# Side-chain swaps in an antibody Fv modelled against a DUF1161 protein

A phenylalanine on a helix is the only aromatic residue in the site considered here, a largely helical surface of aliphatic and charged side chains bordered by loops. The target is a DUF1161 domain-containing protein from Pseudomonadota, possibly a single domain of it, and the binder is an antibody Fv. All structures and outcomes are computed, and none is measured in the laboratory.

Target sequence: MTSILMALLIGSAGPAFAQDQLRETALQMQAGQQFAEKLIQNALPIGKTGDFQLALKEGKNWECLVRIKNGAGYGTTVTADAESPERACVKAVLALNKEKAL

Starting Fv: VH: QVQLVQSGAEVKKPGASVKVSCRASGYTEKLQFDSWVRQAPGQGLEWMGWILPIFSFGDYSQKLQGRVTMTTDTSTNTVYMELRTLQSDDTAVYYCARYDFDLNPEDPDEGMFVWGQGTTVTVSS VL: DVVMTQSPLSLPVTLGQPASISCRSSQSLNDKNGDNFVNWFQQGPGQSPRRLIYKADKKTSGVPDRFSGSGSGTDFTLKISRVEAEDVGVYYCMQKSDDKETFGGGTKVEIK

The prefixes H: and L: mark the binder's heavy and light chains, and residues without a prefix belong to the target. Numbering is sequential along each chain. Each design is built on, and compared with, the parent, meaning the best design so far.

## 1. H:Phe55Lys

Should H:Phe55Lys be made, recognition of the target is predicted to deteriorate sharply. In the parent, this CDR-H2 ring lies against Phe35, Lys38 and Leu39 on a target helix. With lysine, the Fv cannot be placed reliably. A positive charge probably suits neither the hydrophobic patch nor the neighbouring Lys38. The swap is dropped.

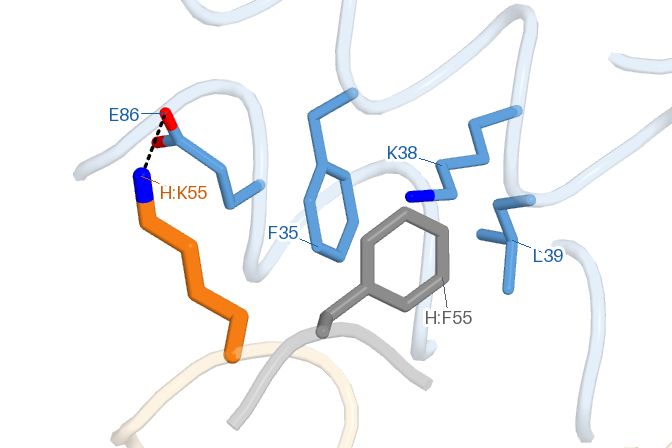
H:Phe55Lys near Phe35, Lys38, Leu39 and Glu86, with the old side chain in gray, the new one in orange and target residues in blue. Only one of the repeated predictions is pictured each time, with dashes for its possible hydrogen bonds; the discussion ignores those that don't recur across predictions.

## 2. H:Asp109Phe

Under H:Asp109Phe, the predicted affinity hardly moves. The CDR-H3 aspartate only grazes Lys100 and Ala101 in the target's terminal loop. Phenylalanine rests against Lys100, while L:Lys55 loses Leu102, so the added bulk seems to bring no net benefit. The parent stays.

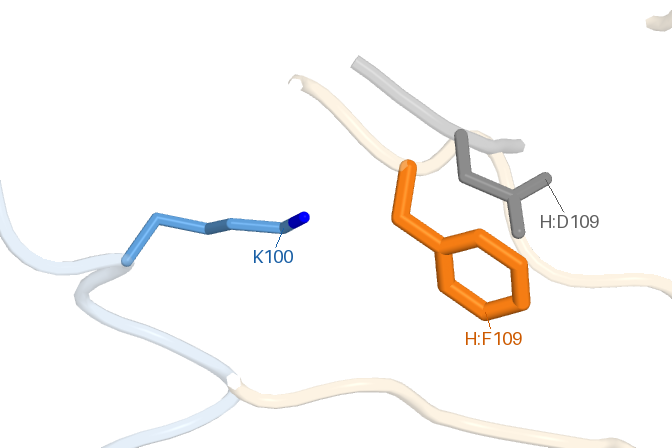
H:Asp109Phe beside Lys100.

## 3. H:Phe101Val

Carrying H:Phe101Val, the binder is expected to attach more firmly. The CDR-H3 phenylalanine covers Val93, Leu94 and Asn97, of which valine keeps only Asn97. Elsewhere, H:Trp50 reaches Val90 and H:Leu31 leaves Leu39. The smaller side chain may let neighbouring residues settle better against this helix. This design becomes the parent.

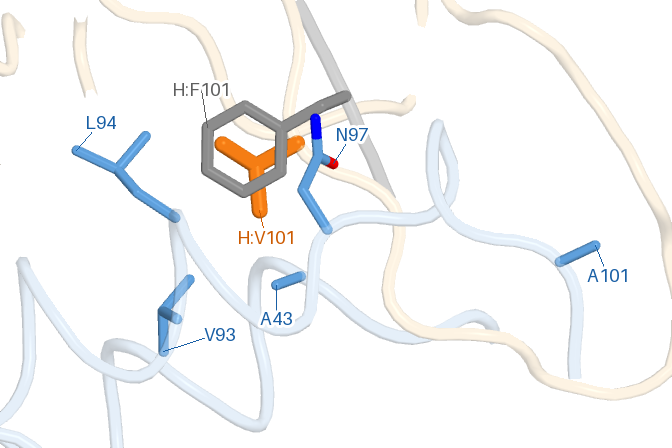
H:Phe101Val with Ala43, Val93, Leu94 and Asn97.

## 4. H:Leu103Ile + H:Pro105Val + H:Glu106Pro

The predicted outcome for H:Leu103Ile + H:Pro105Val + H:Glu106Pro is a loss. In the parent, H:Leu103 of CDR-H3 sits in a pocket lined by Ala43, Leu44, Ile68, Val93, Leu96 and Asn97, with a main-chain hydrogen bond to Ala43. The isoleucine here lacks that bond and no longer reaches Ile68 or Leu96.

H:Val105 gives up the proline's contact with Ile68, H:Pro106 cannot keep the glutamate's salt bridge to Lys48, and the Fv shifts on the target. Moving a proline may reshape the loop, but no single swap can be blamed. None is kept.

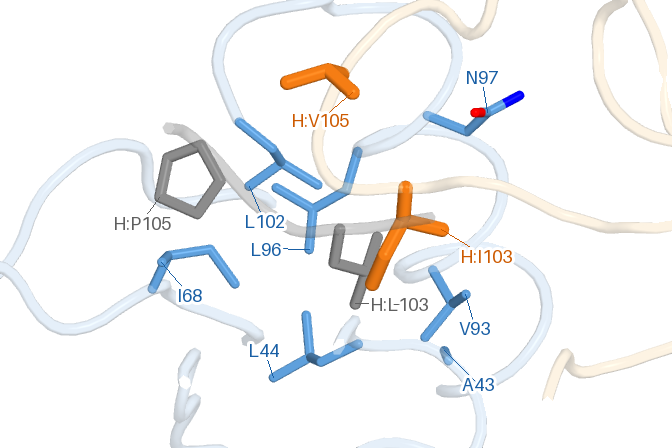
H:Leu103Ile + H:Pro105Val with Ala43, Leu44, Ile68, Val93 and Leu96.

## 5. H:Leu103Phe + H:Glu106Asp + H:Asp107Asn

Should H:Leu103Phe + H:Glu106Asp + H:Asp107Asn be made, modelled recognition deteriorates. Phenylalanine retains much of the pocket but loses Ile68 and the hydrogen bond to Ala43. The shorter H:Asp106 only brushes Lys48, and H:107 has no lasting contact in either form. The Fv again shifts. An oversized ring and a lost salt bridge are both plausible causes, and the parent is retained.

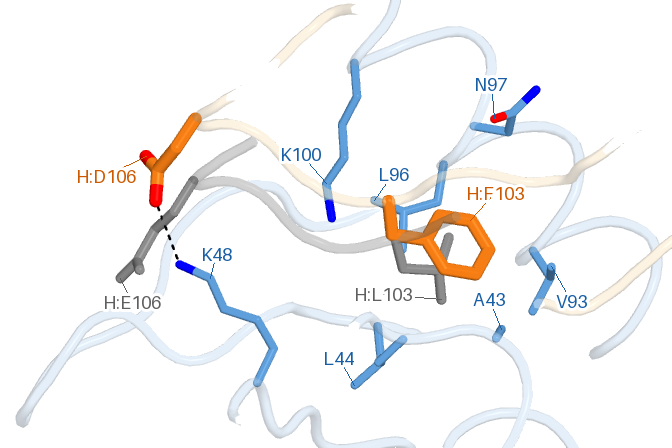
H:Leu103Phe + H:Glu106Asp with Ala43, Leu44, Lys48, Val93 and Leu96.

## 6. H:Asp102Val + H:Pro105Asp + H:Glu106Asp

Under H:Asp102Val + H:Pro105Asp + H:Glu106Asp, the computed affinity moves downward. Valine loses the backbone hydrogen bond linking H:102 to Asn97, and H:105 trades Ile68 for Lys100. H:Asp106 keeps the Lys48 salt bridge this time, yet the unchanged H:Leu103 loses its bond to Ala43. Together the swaps appear to unsettle the tip of CDR-H3, and they are discarded.

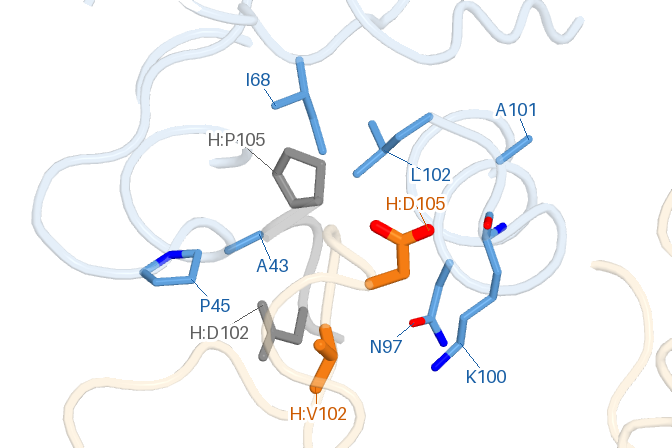
H:Asp102Val + H:Pro105Asp with Ala43, Ile68, Asn97 and Lys100.

## 7. H:Leu103Ile

Carrying H:Leu103Ile alone, the binder is predicted to attach about as firmly as before. Isoleucine reproduces leucine's pocket contacts and its main-chain bond to Ala43. The pocket seems to accept either isomer, which suggests that the loss in design 4 involves the accompanying swaps. The parent is unchanged.

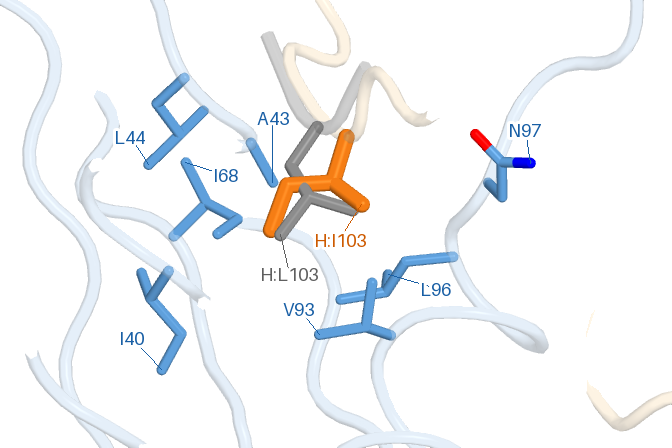
H:Leu103Ile among Ala43, Leu44, Ile68, Val93, Leu96 and Asn97.

## 8. H:Leu103Ile + H:Asp107Pro + L:Asn33Arg

For H:Leu103Ile + H:Asp107Pro + L:Asn33Arg, the computed outcome is a gain. Isoleucine keeps the Ala43 bond and the pocket contacts apart from Asn97. H:Pro107 forms a backbone hydrogen bond with Lys100, where aspartate has no lasting contact, and may stiffen the loop. In CDR-L1, an asparagine that skims Thr76 gives way to an arginine that forms a salt bridge with Glu99.

Since isoleucine alone is neutral, the benefit probably involves the proline, the arginine or both. All three swaps enter the new parent.

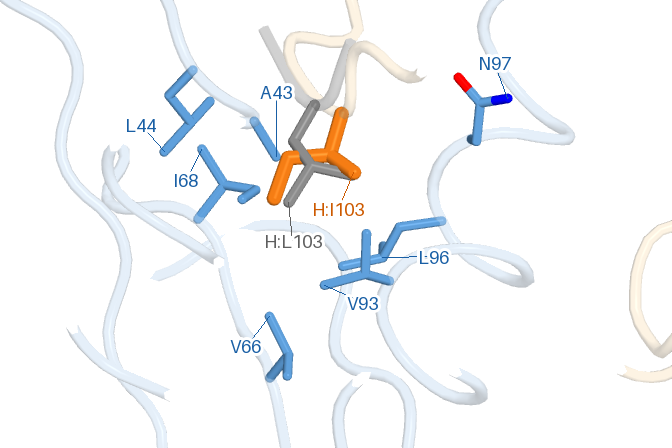
H:Leu103Ile among Ala43, Leu44, Val66, Ile68, Val93 and Leu96.

## 9. H:Asp102Gly

Should H:Asp102Gly be made, recognition is expected to deteriorate markedly. In the current parent, the aspartate has a backbone hydrogen bond with Asn97 and lies against Lys100, forming a salt bridge. Glycine loses these interactions, and H:Asn104 comes away from Pro45 and Lys48. The aspartate plausibly helps hold the loop in shape, and it is retained.

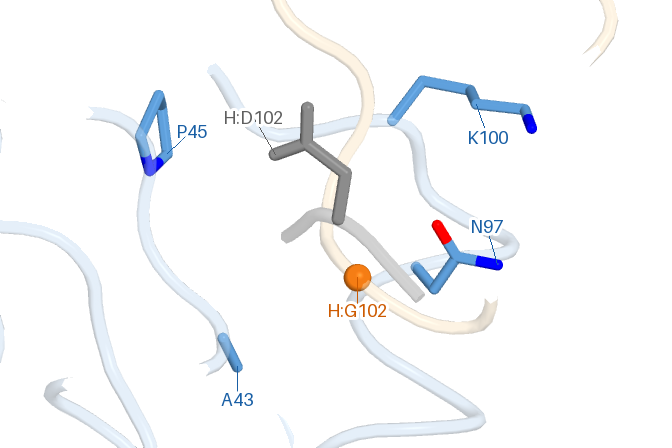
H:Asp102Gly with Ala43, Pro45, Asn97 and Lys100.

## 10. H:Asn104Ala + H:Pro108Asp + H:Asp109Thr

Under H:Asn104Ala + H:Pro108Asp + H:Asp109Thr, the modelled affinity is essentially unmoved. H:Ala104 keeps Pro45 but loses Lys48 and Lys100, and H:108 moves from Leu102 to Lys98. H:Thr109 gives up the salt bridge and main-chain bond that the parent's aspartate now makes with Lys100.

H:Asp102 also loses its Lys100 salt bridge but gains a main-chain bond to Lys98. This stretch of the interface seems able to exchange one set of contacts for another. The swaps are not carried forward.

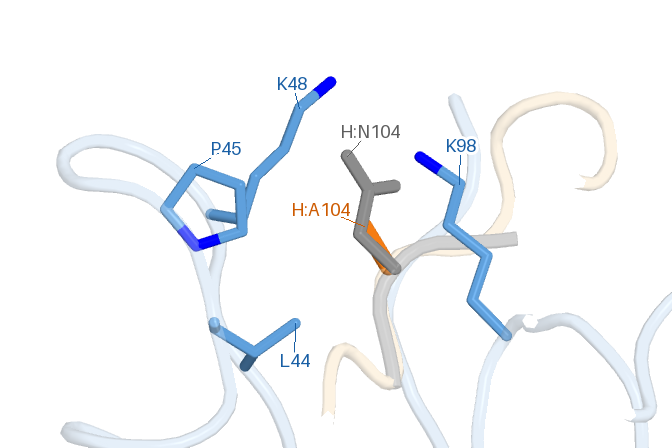
H:Asn104Ala with Leu44, Pro45, Lys48 and Lys98.

## 11. L:Lys58Tyr

Carrying L:Lys58Tyr, the binder is predicted to attach less firmly. Neither residue at this CDR-L2 position makes lasting contact with the target. H:Asp102 exchanges Lys100 for Lys98, but it does so in design 10 without penalty, so the contacts leave the loss unexplained. Lysine stays.

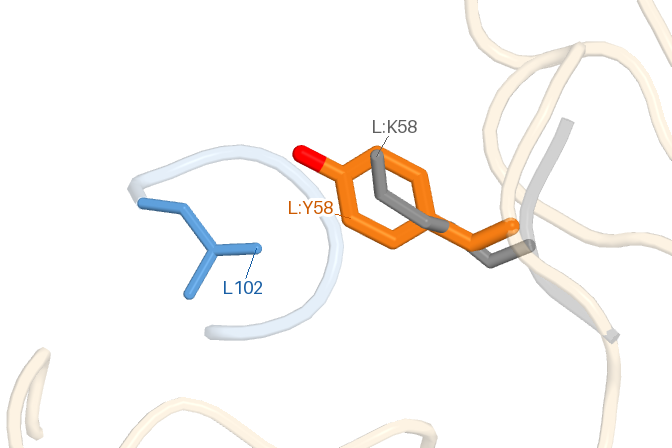
L:Lys58Tyr with Leu102.

## 12. H:Phe55Asn

The computed outcome for H:Phe55Asn is a heavy loss. The ring that covers Phe35, Lys38 and Leu39 becomes a small polar amide, and no dependable binding arrangement emerges. Asparagine is uncharged, so the problem it shares with lysine is probably polarity against a hydrophobic surface. The swap is dropped.

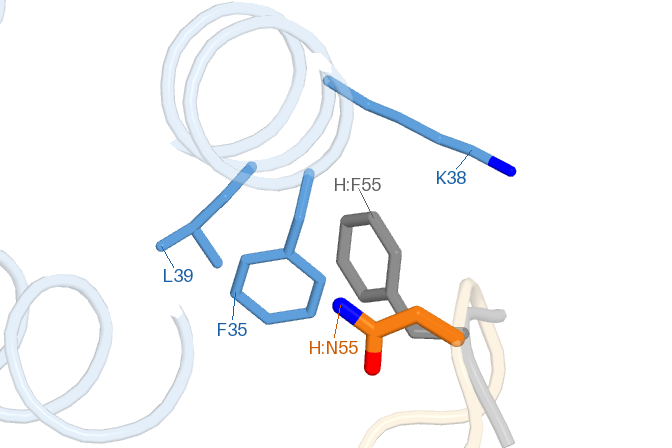
H:Phe55Asn with Phe35, Lys38 and Leu39.

## 13. H:Leu31Ile

Should H:Leu31Ile be made, predicted recognition deteriorates severely. The CDR-H1 leucine rests on Asn42 and Ala43, whereas isoleucine touches only Asn42, and H:Val101 loses Asn97. Branching closer to the backbone may fit poorly against this helix, even though the same swap is tolerated at H:103. Leucine is kept.

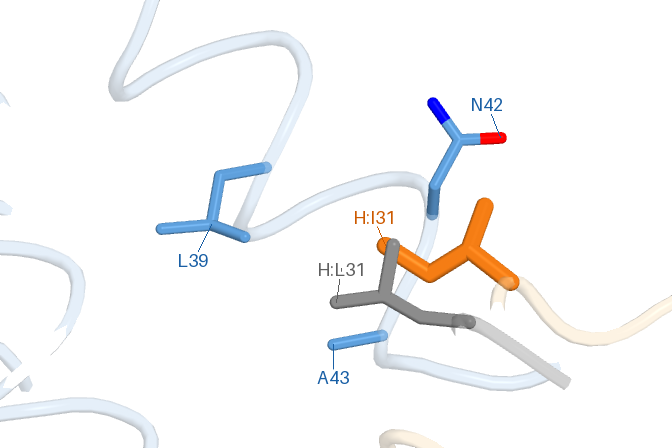
H:Leu31Ile with Leu39, Asn42 and Ala43.

## 14. L:Lys58Arg

Under L:Lys58Arg, the expected affinity stays about level. Arginine just reaches Ala101, where lysine has no lasting contact. Unlike tyrosine, it preserves a flexible, positively charged side chain, which may be why it is tolerated. The parent stands.

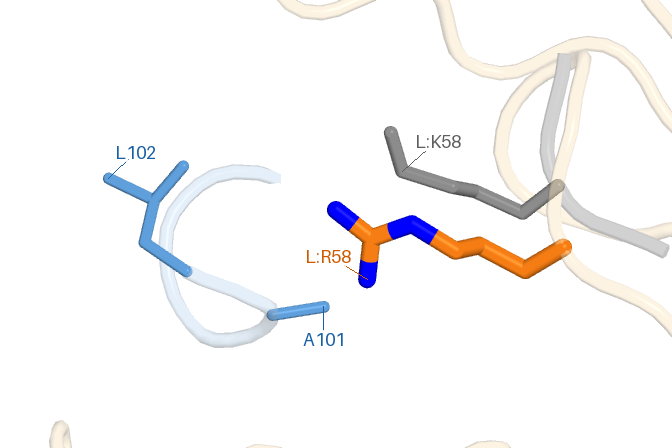
L:Lys58Arg near Ala101 and Leu102.

## 15. H:Phe33Leu

Carrying H:Phe33Leu, the binder is predicted to attach much more firmly. The CDR-H1 phenylalanine spans Val90 and Leu94, while leucine contacts only Leu94. Around it, H:Trp50 gains Leu94, H:Leu52 gains Val90 and H:Phe55 gains Asn42. Arg87 loses a salt bridge with L:Asp99 but is also freed from the like charge of L:Lys100.

As at H:101, removing a ring seems to let neighbouring side chains close onto the helix. This design becomes the parent.

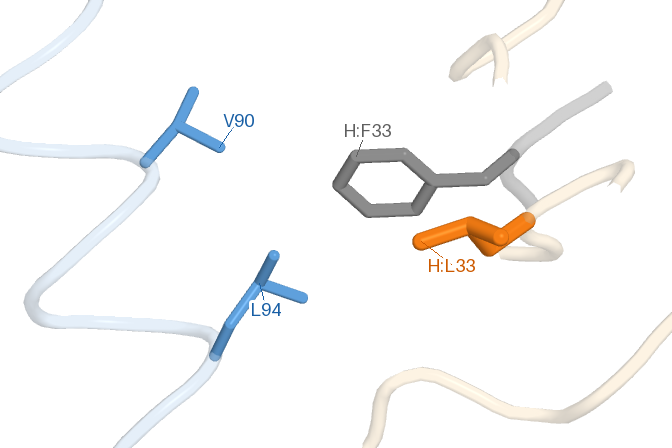
H:Phe33Leu with Val90 and Leu94.

## 16. H:Asp102Ile

For H:Asp102Ile, the modelled outcome is a large loss. Isoleucine keeps the backbone bond to Asn97 and touches Pro45, but gives up Lys100, while H:Asp100 and H:Ile103 both lose Asn97. Design 10 suggests that the salt bridge itself is dispensable, so aspartate may matter more as a small polar residue that organizes the loop. The swap is dropped.

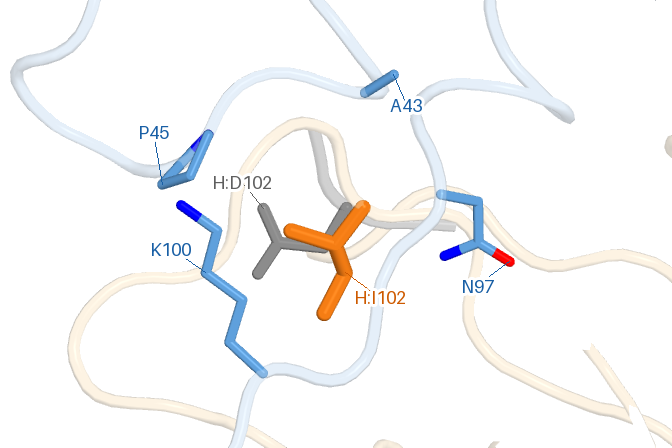
H:Asp102Ile with Ala43, Pro45, Asn97 and Lys100.

## 17. H:Phe55Val

Should H:Phe55Val be made, recognition is predicted to continue largely unaltered. Valine loses Asn42 but still covers Phe35, Lys38 and Leu39, and H:Ile54 gains a backbone hydrogen bond with Lys38. Although lysine and asparagine are tested on earlier parents, the comparison suggests that this patch needs a nonpolar partner, which need not be aromatic. The parent is retained.

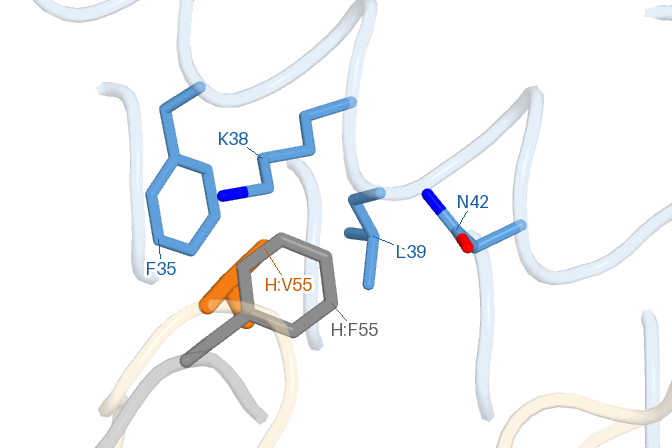
H:Phe55Val with Phe35, Lys38, Leu39 and Asn42.

## The resulting Fv

Design 15 is the best overall, with a confidently modelled interface and far better predicted binding than the start. It carries H:Phe33Leu + H:Phe101Val + H:Leu103Ile + H:Asp107Pro + L:Asn33Arg.

Final Fv: VH: QVQLVQSGAEVKKPGASVKVSCRASGYTEKLQLDSWVRQAPGQGLEWMGWILPIFSFGDYSQKLQGRVTMTTDTSTNTVYMELRTLQSDDTAVYYCARYDVDINPEPPDEGMFVWGQGTTVTVSS VL: DVVMTQSPLSLPVTLGQPASISCRSSQSLNDKRGDNFVNWFQQGPGQSPRRLIYKADKKTSGVPDRFSGSGSGTDFTLKISRVEAEDVGVYYCMQKSDDKETFGGGTKVEIK

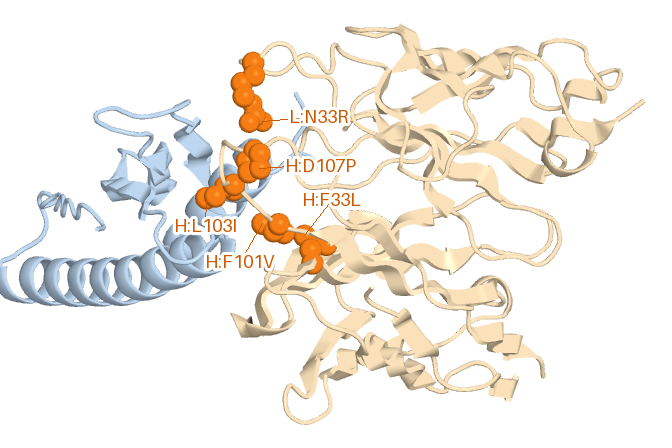
The whole final complex, with the target in pale blue, the binder in pale orange and side chains that differ from the start as orange spheres.

## What this target wants from a binder

The predictions favor a mainly hydrophobic heavy-chain interface. The Phe35 and Leu39 patch takes phenylalanine or valine at H:55, and Asn42 and Ala43 prefer leucine to isoleucine at H:31. The pocket between Leu44, Ile68, Val93 and Leu96 accepts either isomer at H:103, with the main chain bonded to Ala43. Along Val90, Leu94 and Asn97, leucine at H:33 and valine at H:101 outperform phenylalanine, apparently by making room for neighbours such as H:Trp50.

Among polar positions, the models favor aspartate at H:102, beside Asn97 and Lys100. H:Pro107 and L:Arg33 are supported only in combination, and in the final model the arginine lies against Thr76 without its Glu99 salt bridge. H:Phe57 against Phe35 and Val90, and H:Asp59 paired with Arg87, also contribute contacts but remain untested.

The predictions argue against lysine or asparagine at H:55, glycine or isoleucine at H:102, tyrosine at L:58, and combined CDR-H3 swaps that pull H:103 away from its bond with Ala43.